Q: The target is a PepSY domain-containing protein from Gammaproteobacteria, possibly just one domain of it: MVNKSILLSFLIFTGSFLWAAENKAACENISKAQAVSIAQSAIKGKALSASRSKRGDTVVYRVKVLLENGRVRTILVDGCKGQVIKVD

The starting binder is a nanobody: EVQLVESGGGVVQPGGSLRLSCAASGSIDSIDIMAWYRQAPGKQRELVALILGETTKYSADSVKGRFTISRVNAKDTVYLQMNSLRPEDTALYYCYMMIWSGGEEGPYWGQGTLVTVSS

Co-folded model of the target and the binder:
């Protein structure tokens, strides 16, 4: 009887751990400042603006950068992973 | 669909003034950036002036103190006031806007308006 109760407790803890691990792996948004820094590491320039939008389960930052040659580029930054998705 | 239409170009004497205008039309949700670029014969297109939001402005060093960018949000219109014009300001001037339309944001360009400063 004790062994069955212990096994059930371990299964509950295992399920809670897996659920918590899944929740911890869920999006933890980076800040706007972090997204700007990431975009500026990808392309040299002056950050003009950054906006936040939802894309399914993730948050995406659209960072507009003014290059030295006067061109404006838009860098999409993954708000969860902090990685450049795309440069438009 | 979004379209930009420039006007106000023309021929002017050195020291003269012109005011360029550019209006956006179509399905427009918002406009984040408005700007003027220019391209002289044999040169690359260059930024002249840019306005971010309503008040934050950037200008090329070559036009600072002479050119002023402004916008009127109610009309989706950007202006370039050009004073103390010089022969080297002769170029095709392009309107540029970063426009949010139909759930997407992207750059839009006008066809260009010619400014000739005769010397």
């Amino acid at each position: 009887m004790v062994n069955k109760s212990i096994l059930l407790s371990f299964l509950i803890f295992t399920g809670s751990f897996l659920w918590a691990a899944e929740n911890k792996a869920a999006c933890e948004n980076i800040s706007k400042a972090q997204a700007v820094s990431i975009a500026q590491s990808a392309i040299k320039g002056k950050a003009l603006s950054a906006s936040r939008s939802k894309r399914g389960d993730t948050v995406v930052y659209r960072v507009k950068v003014l290059l030295e040659n006067g061109r404006v580029r838009t860098i999409l930054v993954d708000g969860c992973k902090g990685q450049v998705i795309k440069v438009d | 669909e979004v379209q930009l239409v420039e006007s106000g170009g023309g021929v002017v004497q050195p020291g003269g003034s012109l005011r360029l205008s550019c209006a956006a039309s179509g399905s427009i949700d918002s406009i984040d950036i408005m700007a003027w670029y220019r391209q002289a014969p044999g040169k690359q297109r260059e930024l002249v002036a840019l306005i971010l939001g309503e008040t934050t402005k950037y200008s090329a060093d070559s036009v600072k103190g002479r050119f002023t960018i402004s916008r009127v949000n109610a009309k989706d219109t950007v202006y370039l006031q050009m004073n103390s014009l010089r022969p080297e300001d002769t170029a095709l001037y392009y309107c540029y806007m970063m426009i949010w339309s139909g759930g997407e944001e992207g750059p839009y360009w006008g066809q260009g308006t010619l400014v000739t400063v005769s010397s």

Where do they meet?

A: On the target's strands, where the basic K46, R62 and K64 lie alongside the hydrophobic L48, L66 and V72. Numbering is sequential along each chain, not by an antibody scheme. All structures and binding outcomes here are computed, not measured.

The binder's D32 and E105 form salt bridges with target K64, and E105 forms another with R62. Binder I33 and M98 pack against K64, W100 against R62, L52 against L48, and Y58 against K46 and L48. In the framework, L47 rests on target L66 and G70, and Y37 hydrogen-bonds to the G70 backbone. Each step changes the template, meaning the best design so far.

Q: True or false: M98I with E104R, both in CDR3, would outperform the starting template.

A: False, the two are predicted to tie. Isoleucine keeps methionine's contact with target K64 and adds one with V72. Position 104 has no steady target contact with either charge, which may be why the reversal is tolerated. Neither substitution is kept.

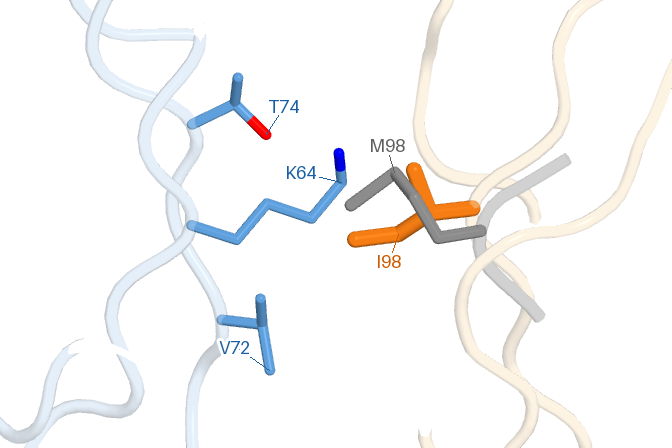
M98I near target K64, V72 and T74, with the old side chain gray, the new one orange and target residues blue. In every panel, a dashed line is a polar contact in that particular model; the text counts only contacts that most of the models share.

Q: Rate L50F with Y58F, both in CDR2, as positive, negative or null for affinity.

A: Strongly negative, most likely. In the template, L50 only grazes target L48 and V72, while Y58 lies against K46 and L48. The variant cannot be placed reliably on the target. A rigid ring at 50 may crowd the interface, or the tyrosine hydroxyl may matter, but the pair cannot separate these possibilities.

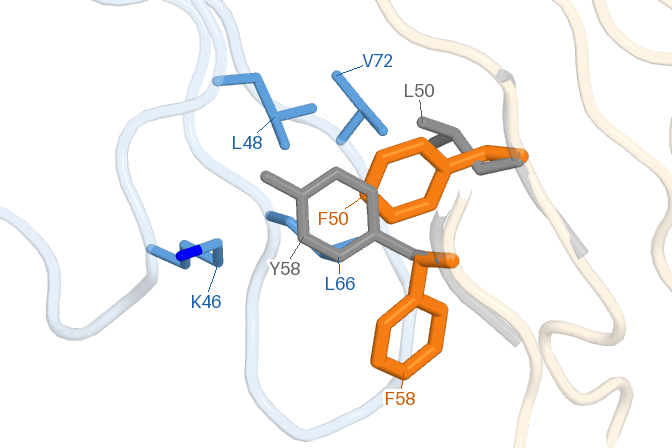
L50F and Y58F overlaid on the template's pose, with target K46, L48, L66 and V72.

Q: Say we engineer M98I alone into the binder. Gain, loss or no real change?

A: No real change is predicted. The branched side chain again touches target V72 as well as K64, so an extra contact need not be an advantage. The template keeps methionine.

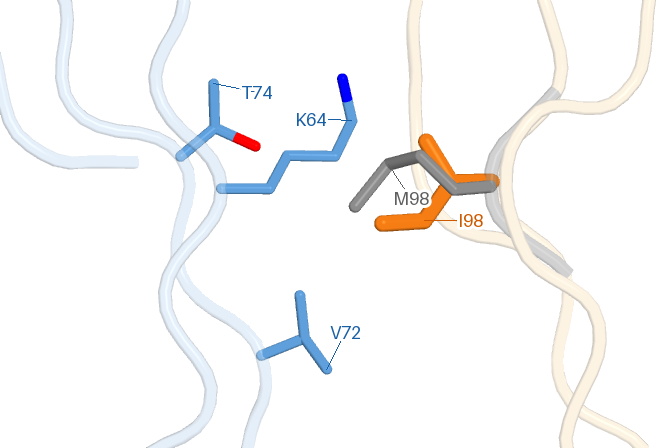
M98I beside target K64, V72 and T74.

Q: What does L52V, in CDR2, do to the strength of the complex?

A: It strengthens it greatly in the prediction. Leucine and valine both pack against target L48, so that contact alone does not explain the gain. The shorter side chain may let the binder settle more snugly on the strands. Consistent with that, binder L50 and I33 now pack on L48, and D32 hydrogen-bonds to target S49. L52V joins the template.

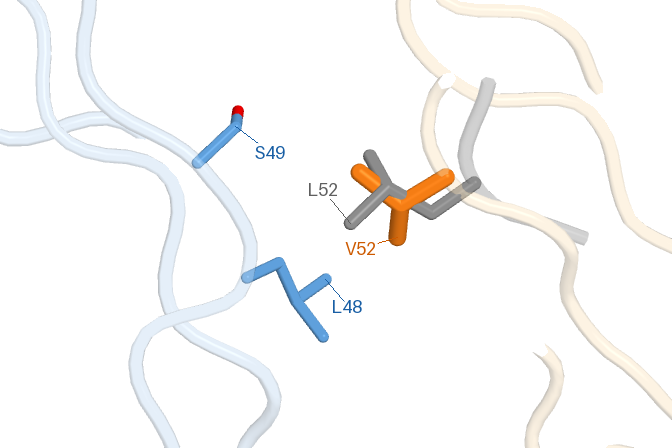
L52V beside target L48 and S49.

Q: Statement: D32N in CDR1, with Y58R, would impair recognition of the target. True?

A: True, predicted recognition is badly impaired, and no dependable pose emerges. Asparagine lacks the charge behind D32's salt bridge to target K64. Arginine replaces a ring lying on target K46 and L48 with a positive charge near that lysine. Either could be responsible.

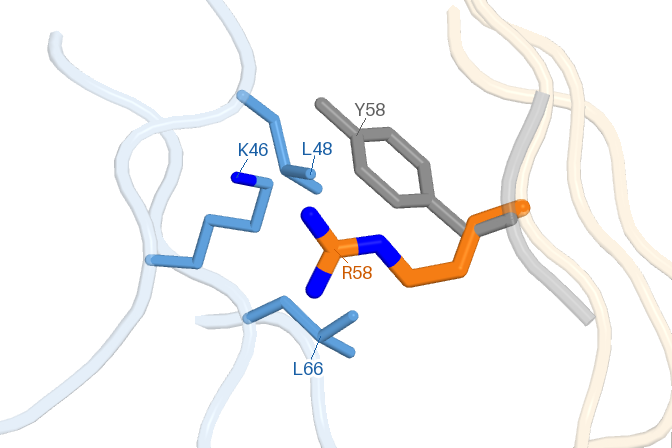
Y58R overlaid on the template's pose, with target K46, L48 and L66.

Q: Does Y58D with E105D make the binder stick better?

A: No, predicted binding is much worse. D58 gains a salt bridge to target K46, and D105 keeps those to R62 and K64. However, the tyrosine's packing on K46 and L48 disappears, as does binder L50's contact with L48. The new charge pair seems a poor trade for that packing, though the shorter acid at 105 may also contribute.

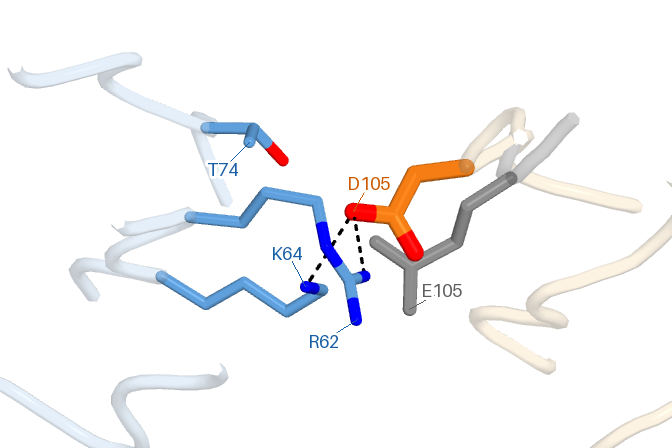
E105D beside target R62, K64 and T74.

Q: True or false: Y58E with E105K would outperform the template.

A: False, it is expected to fall far short, and its placement is uncertain. Position 58 again loses its ring, while lysine at 105 puts a positive charge where glutamate pairs with target R62 and K64. Repulsion is plausible, although its share of the loss is unknown.

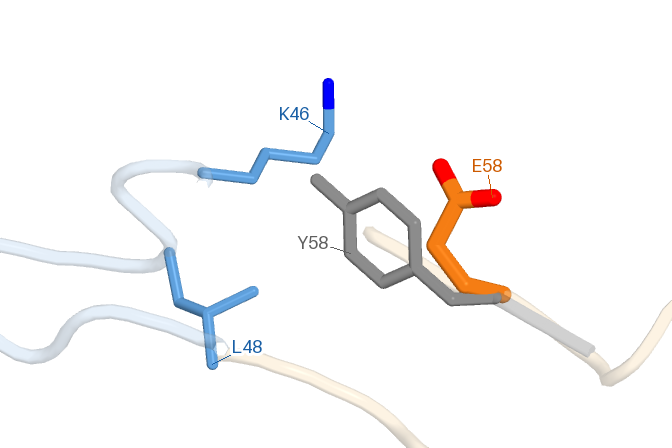
Y58E overlaid on the template's pose, with target K46 and L48.

Q: How would you rate D32V with E105D for affinity: positive, negative or null?

A: Very negative, most likely, with no trustworthy pose. Valine can make neither D32's hydrogen bond to target S49 nor its salt bridge to K64, and aspartate shortens the reach of the other acid serving K64. Weakening both partners of that lysine may be too much.

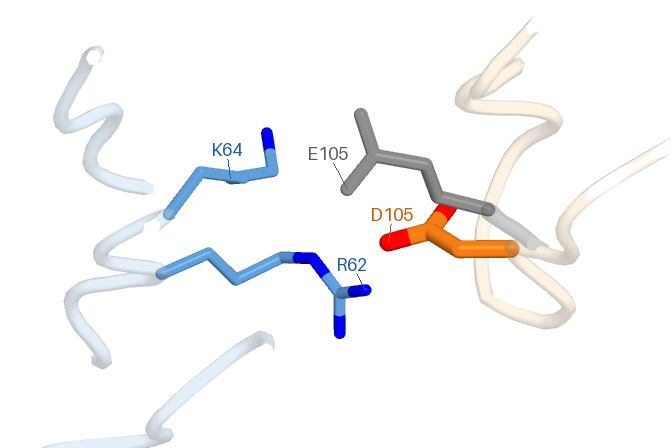
E105D overlaid on the template's pose, with target R62 and K64.

Q: Suppose we introduce Y96M and E105R in CDR3. Gain, loss or no real change?

A: A large predicted loss. Y96 packs against target V72 in the template, and E105 bridges R62 and K64. The variant trades the ring for a flexible chain and points a positive charge at two others. It finds no convincing pose, and either substitution could be the cause.

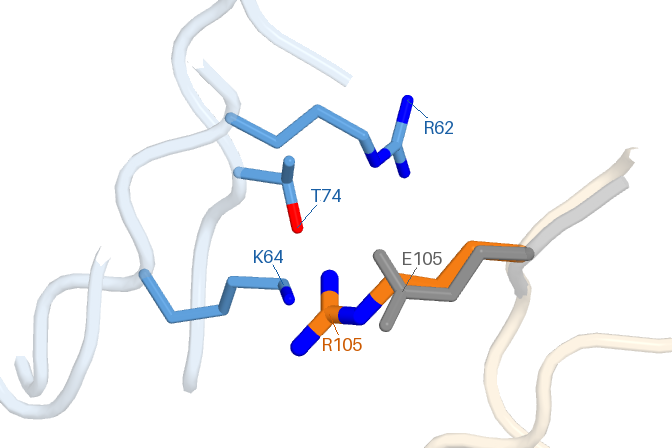
E105R overlaid on the template's pose, with target R62, K64 and T74.

Q: How does M98E affect the strength of the complex?

A: It weakens it sharply in the model. Glutamate still packs against target K64 and adds a salt bridge to it, while binder L47 picks up a contact with target G70. These contacts do not explain the loss. K64 already has two acidic partners, so a third may crowd like charges and pay a price for shedding water. That would fit the tolerance of uncharged methionine and isoleucine here.

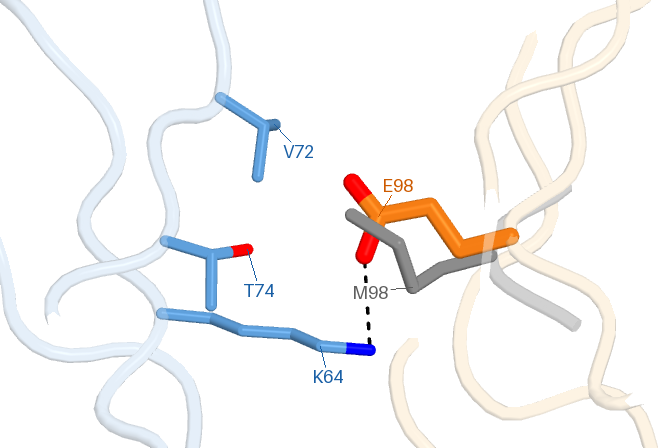
M98E beside target K64, V72 and T74.

Q: Statement: D32A with L50M would impair recognition. True?

A: True, recognition is predicted to suffer severely, leaving no well-defined pose. Alanine removes the polar links to target S49 and K64, and methionine alters the side chain resting on target L48. Losing the acid is a plausible cause, but it is not isolated.

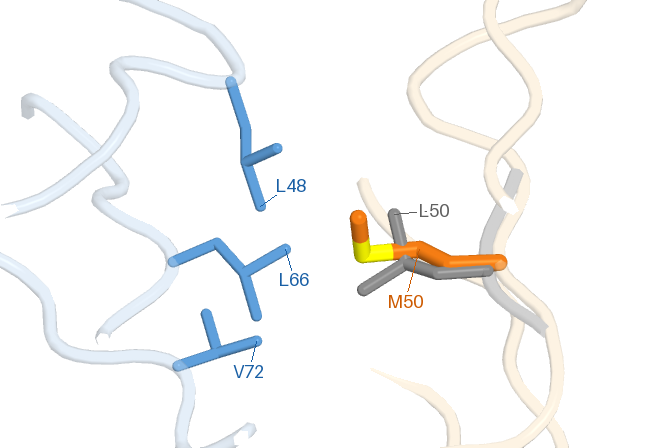
L50M overlaid on the template's pose, with target L48, L66 and V72.

Q: Does V52I with M98E improve the binder's hold?

A: No, the computed hold is far weaker, and the binder has no reliable placement. Isoleucine enlarges the residue touching target L48, while glutamate brings charge against K64. M98E is already very unfavorable alone, so this says little about V52I.

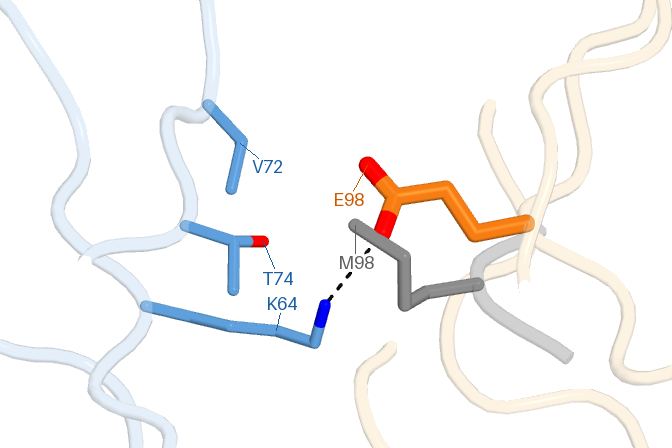
M98E shown with target K64, V72 and T74.

Q: True or false: I33M, in CDR1, would outperform the template.

A: False, it is predicted to do far worse. Isoleucine packs against target L48 and K64. Methionine keeps K64 but exchanges L48 for V72, while binder Y58 gains a contact with target L66. This single substitution suggests that a compact, branched side chain against L48 matters more than hydrophobicity alone.

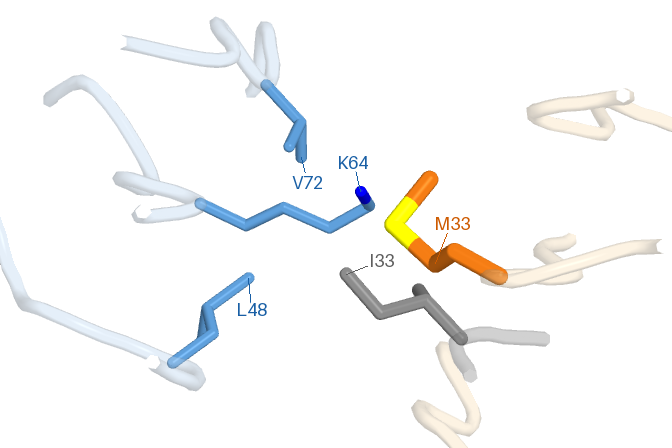
I33M beside target L48, K64 and V72.

Q: Rate E54D with T56I, both in CDR2: positive, negative or null?

A: Positive, most likely, and by a clear margin. Neither position touches the target steadily before or after, but their neighbors rearrange. Binder K57 gains a backbone hydrogen bond to target K46 and packs on L48. Y58 moves from K46 and L48 to L66, and V52 leaves L48. The pair probably acts by reshaping the loop, and neither substitution can take the credit alone. Both enter the template.

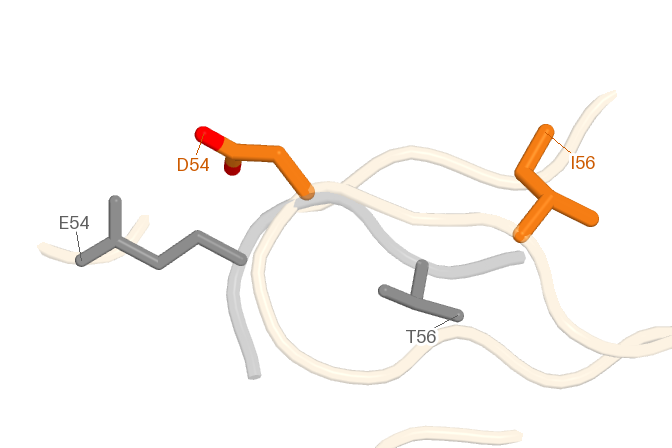
E54D and T56I, with no target residue close enough to be drawn.

Q: Say we put M98I into this template. Gain, loss or no real change?

A: No real change is expected. Isoleucine packs against target K64 as methionine does, this time without reaching V72, and binder K57 loses its packing on target L48. Methionine stays.

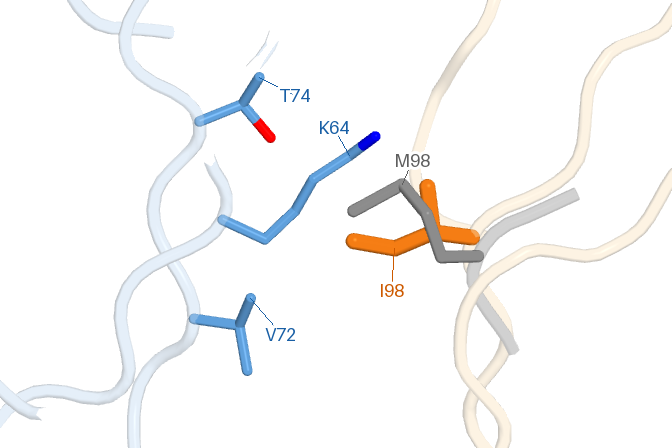
M98I with target K64, V72 and T74 nearby.

Q: What does S101A, in CDR3, do to the strength of the complex?

A: Nothing notable in the prediction. Neither serine nor alanine makes a lasting target contact, so the hydroxyl appears dispensable. The template is unchanged.

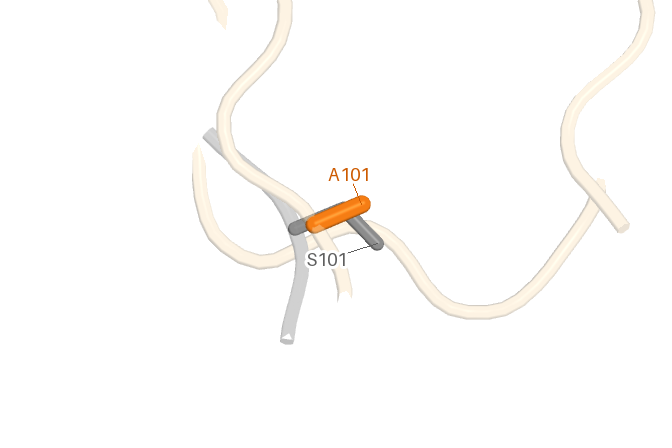
S101A, with no target residue near enough to be shown.

Q: Statement: L50W with E105N would impair recognition. True?

A: True, predicted recognition drops steeply, and no credible pose remains. Tryptophan adds considerable bulk where leucine fits against target L48. Asparagine cannot supply E105's salt bridges to target R62 and K64, and the backbone hydrogen bond to R62 may be disturbed too. Crowding and lost charge could both contribute.

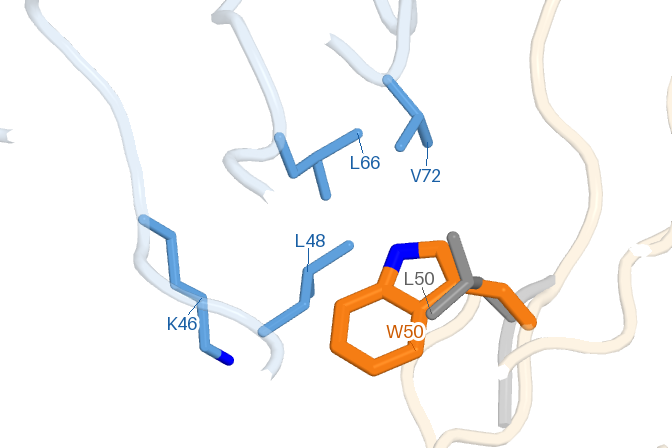
L50W overlaid on the template's pose, with target K46, L48, L66 and V72.

Q: Which design comes out best overall?

A: The one carrying L52V, E54D and T56I, which has a confidently modeled interface and is predicted to bind far better than the start: EVQLVESGGGVVQPGGSLRLSCAASGSIDSIDIMAWYRQAPGKQRELVALIVGDTIKYSADSVKGRFTISRVNAKDTVYLQMNSLRPEDTALYYCYMMIWSGGEEGPYWGQGTLVTVSS

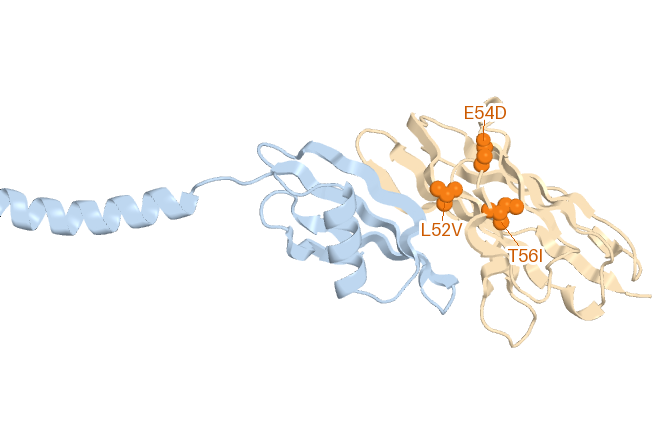
The whole final complex, with the target pale blue, the binder pale orange and side chains that differ from the start as orange spheres.

Q: What does this target want from a binder?

A: The predictions favor acids at binder positions 32 and 105, with D32 serving target S49 and K64, and E105 serving R62 and K64. Around them they favor hydrophobic packing: I33 on target L48 and K64, L50 on L48, methionine or isoleucine at 98 on K64, and W100 on R62. Binder L47 and Y58 cover target L66, Y96 covers V72, and Y37 hydrogen-bonds to the G70 backbone, though none of these is varied alone.

In CDR2, they favor the smaller valine over leucine at 52, and D54 with I56, a combination that accompanies K57's backbone hydrogen bond to target K46.

They argue against methionine at 33 and glutamate at 98. Replacing D32, L50, Y58 or E105 also looks risky, although that evidence comes only from paired substitutions. Even on this basic surface, an added salt bridge is no guarantee of better predicted binding.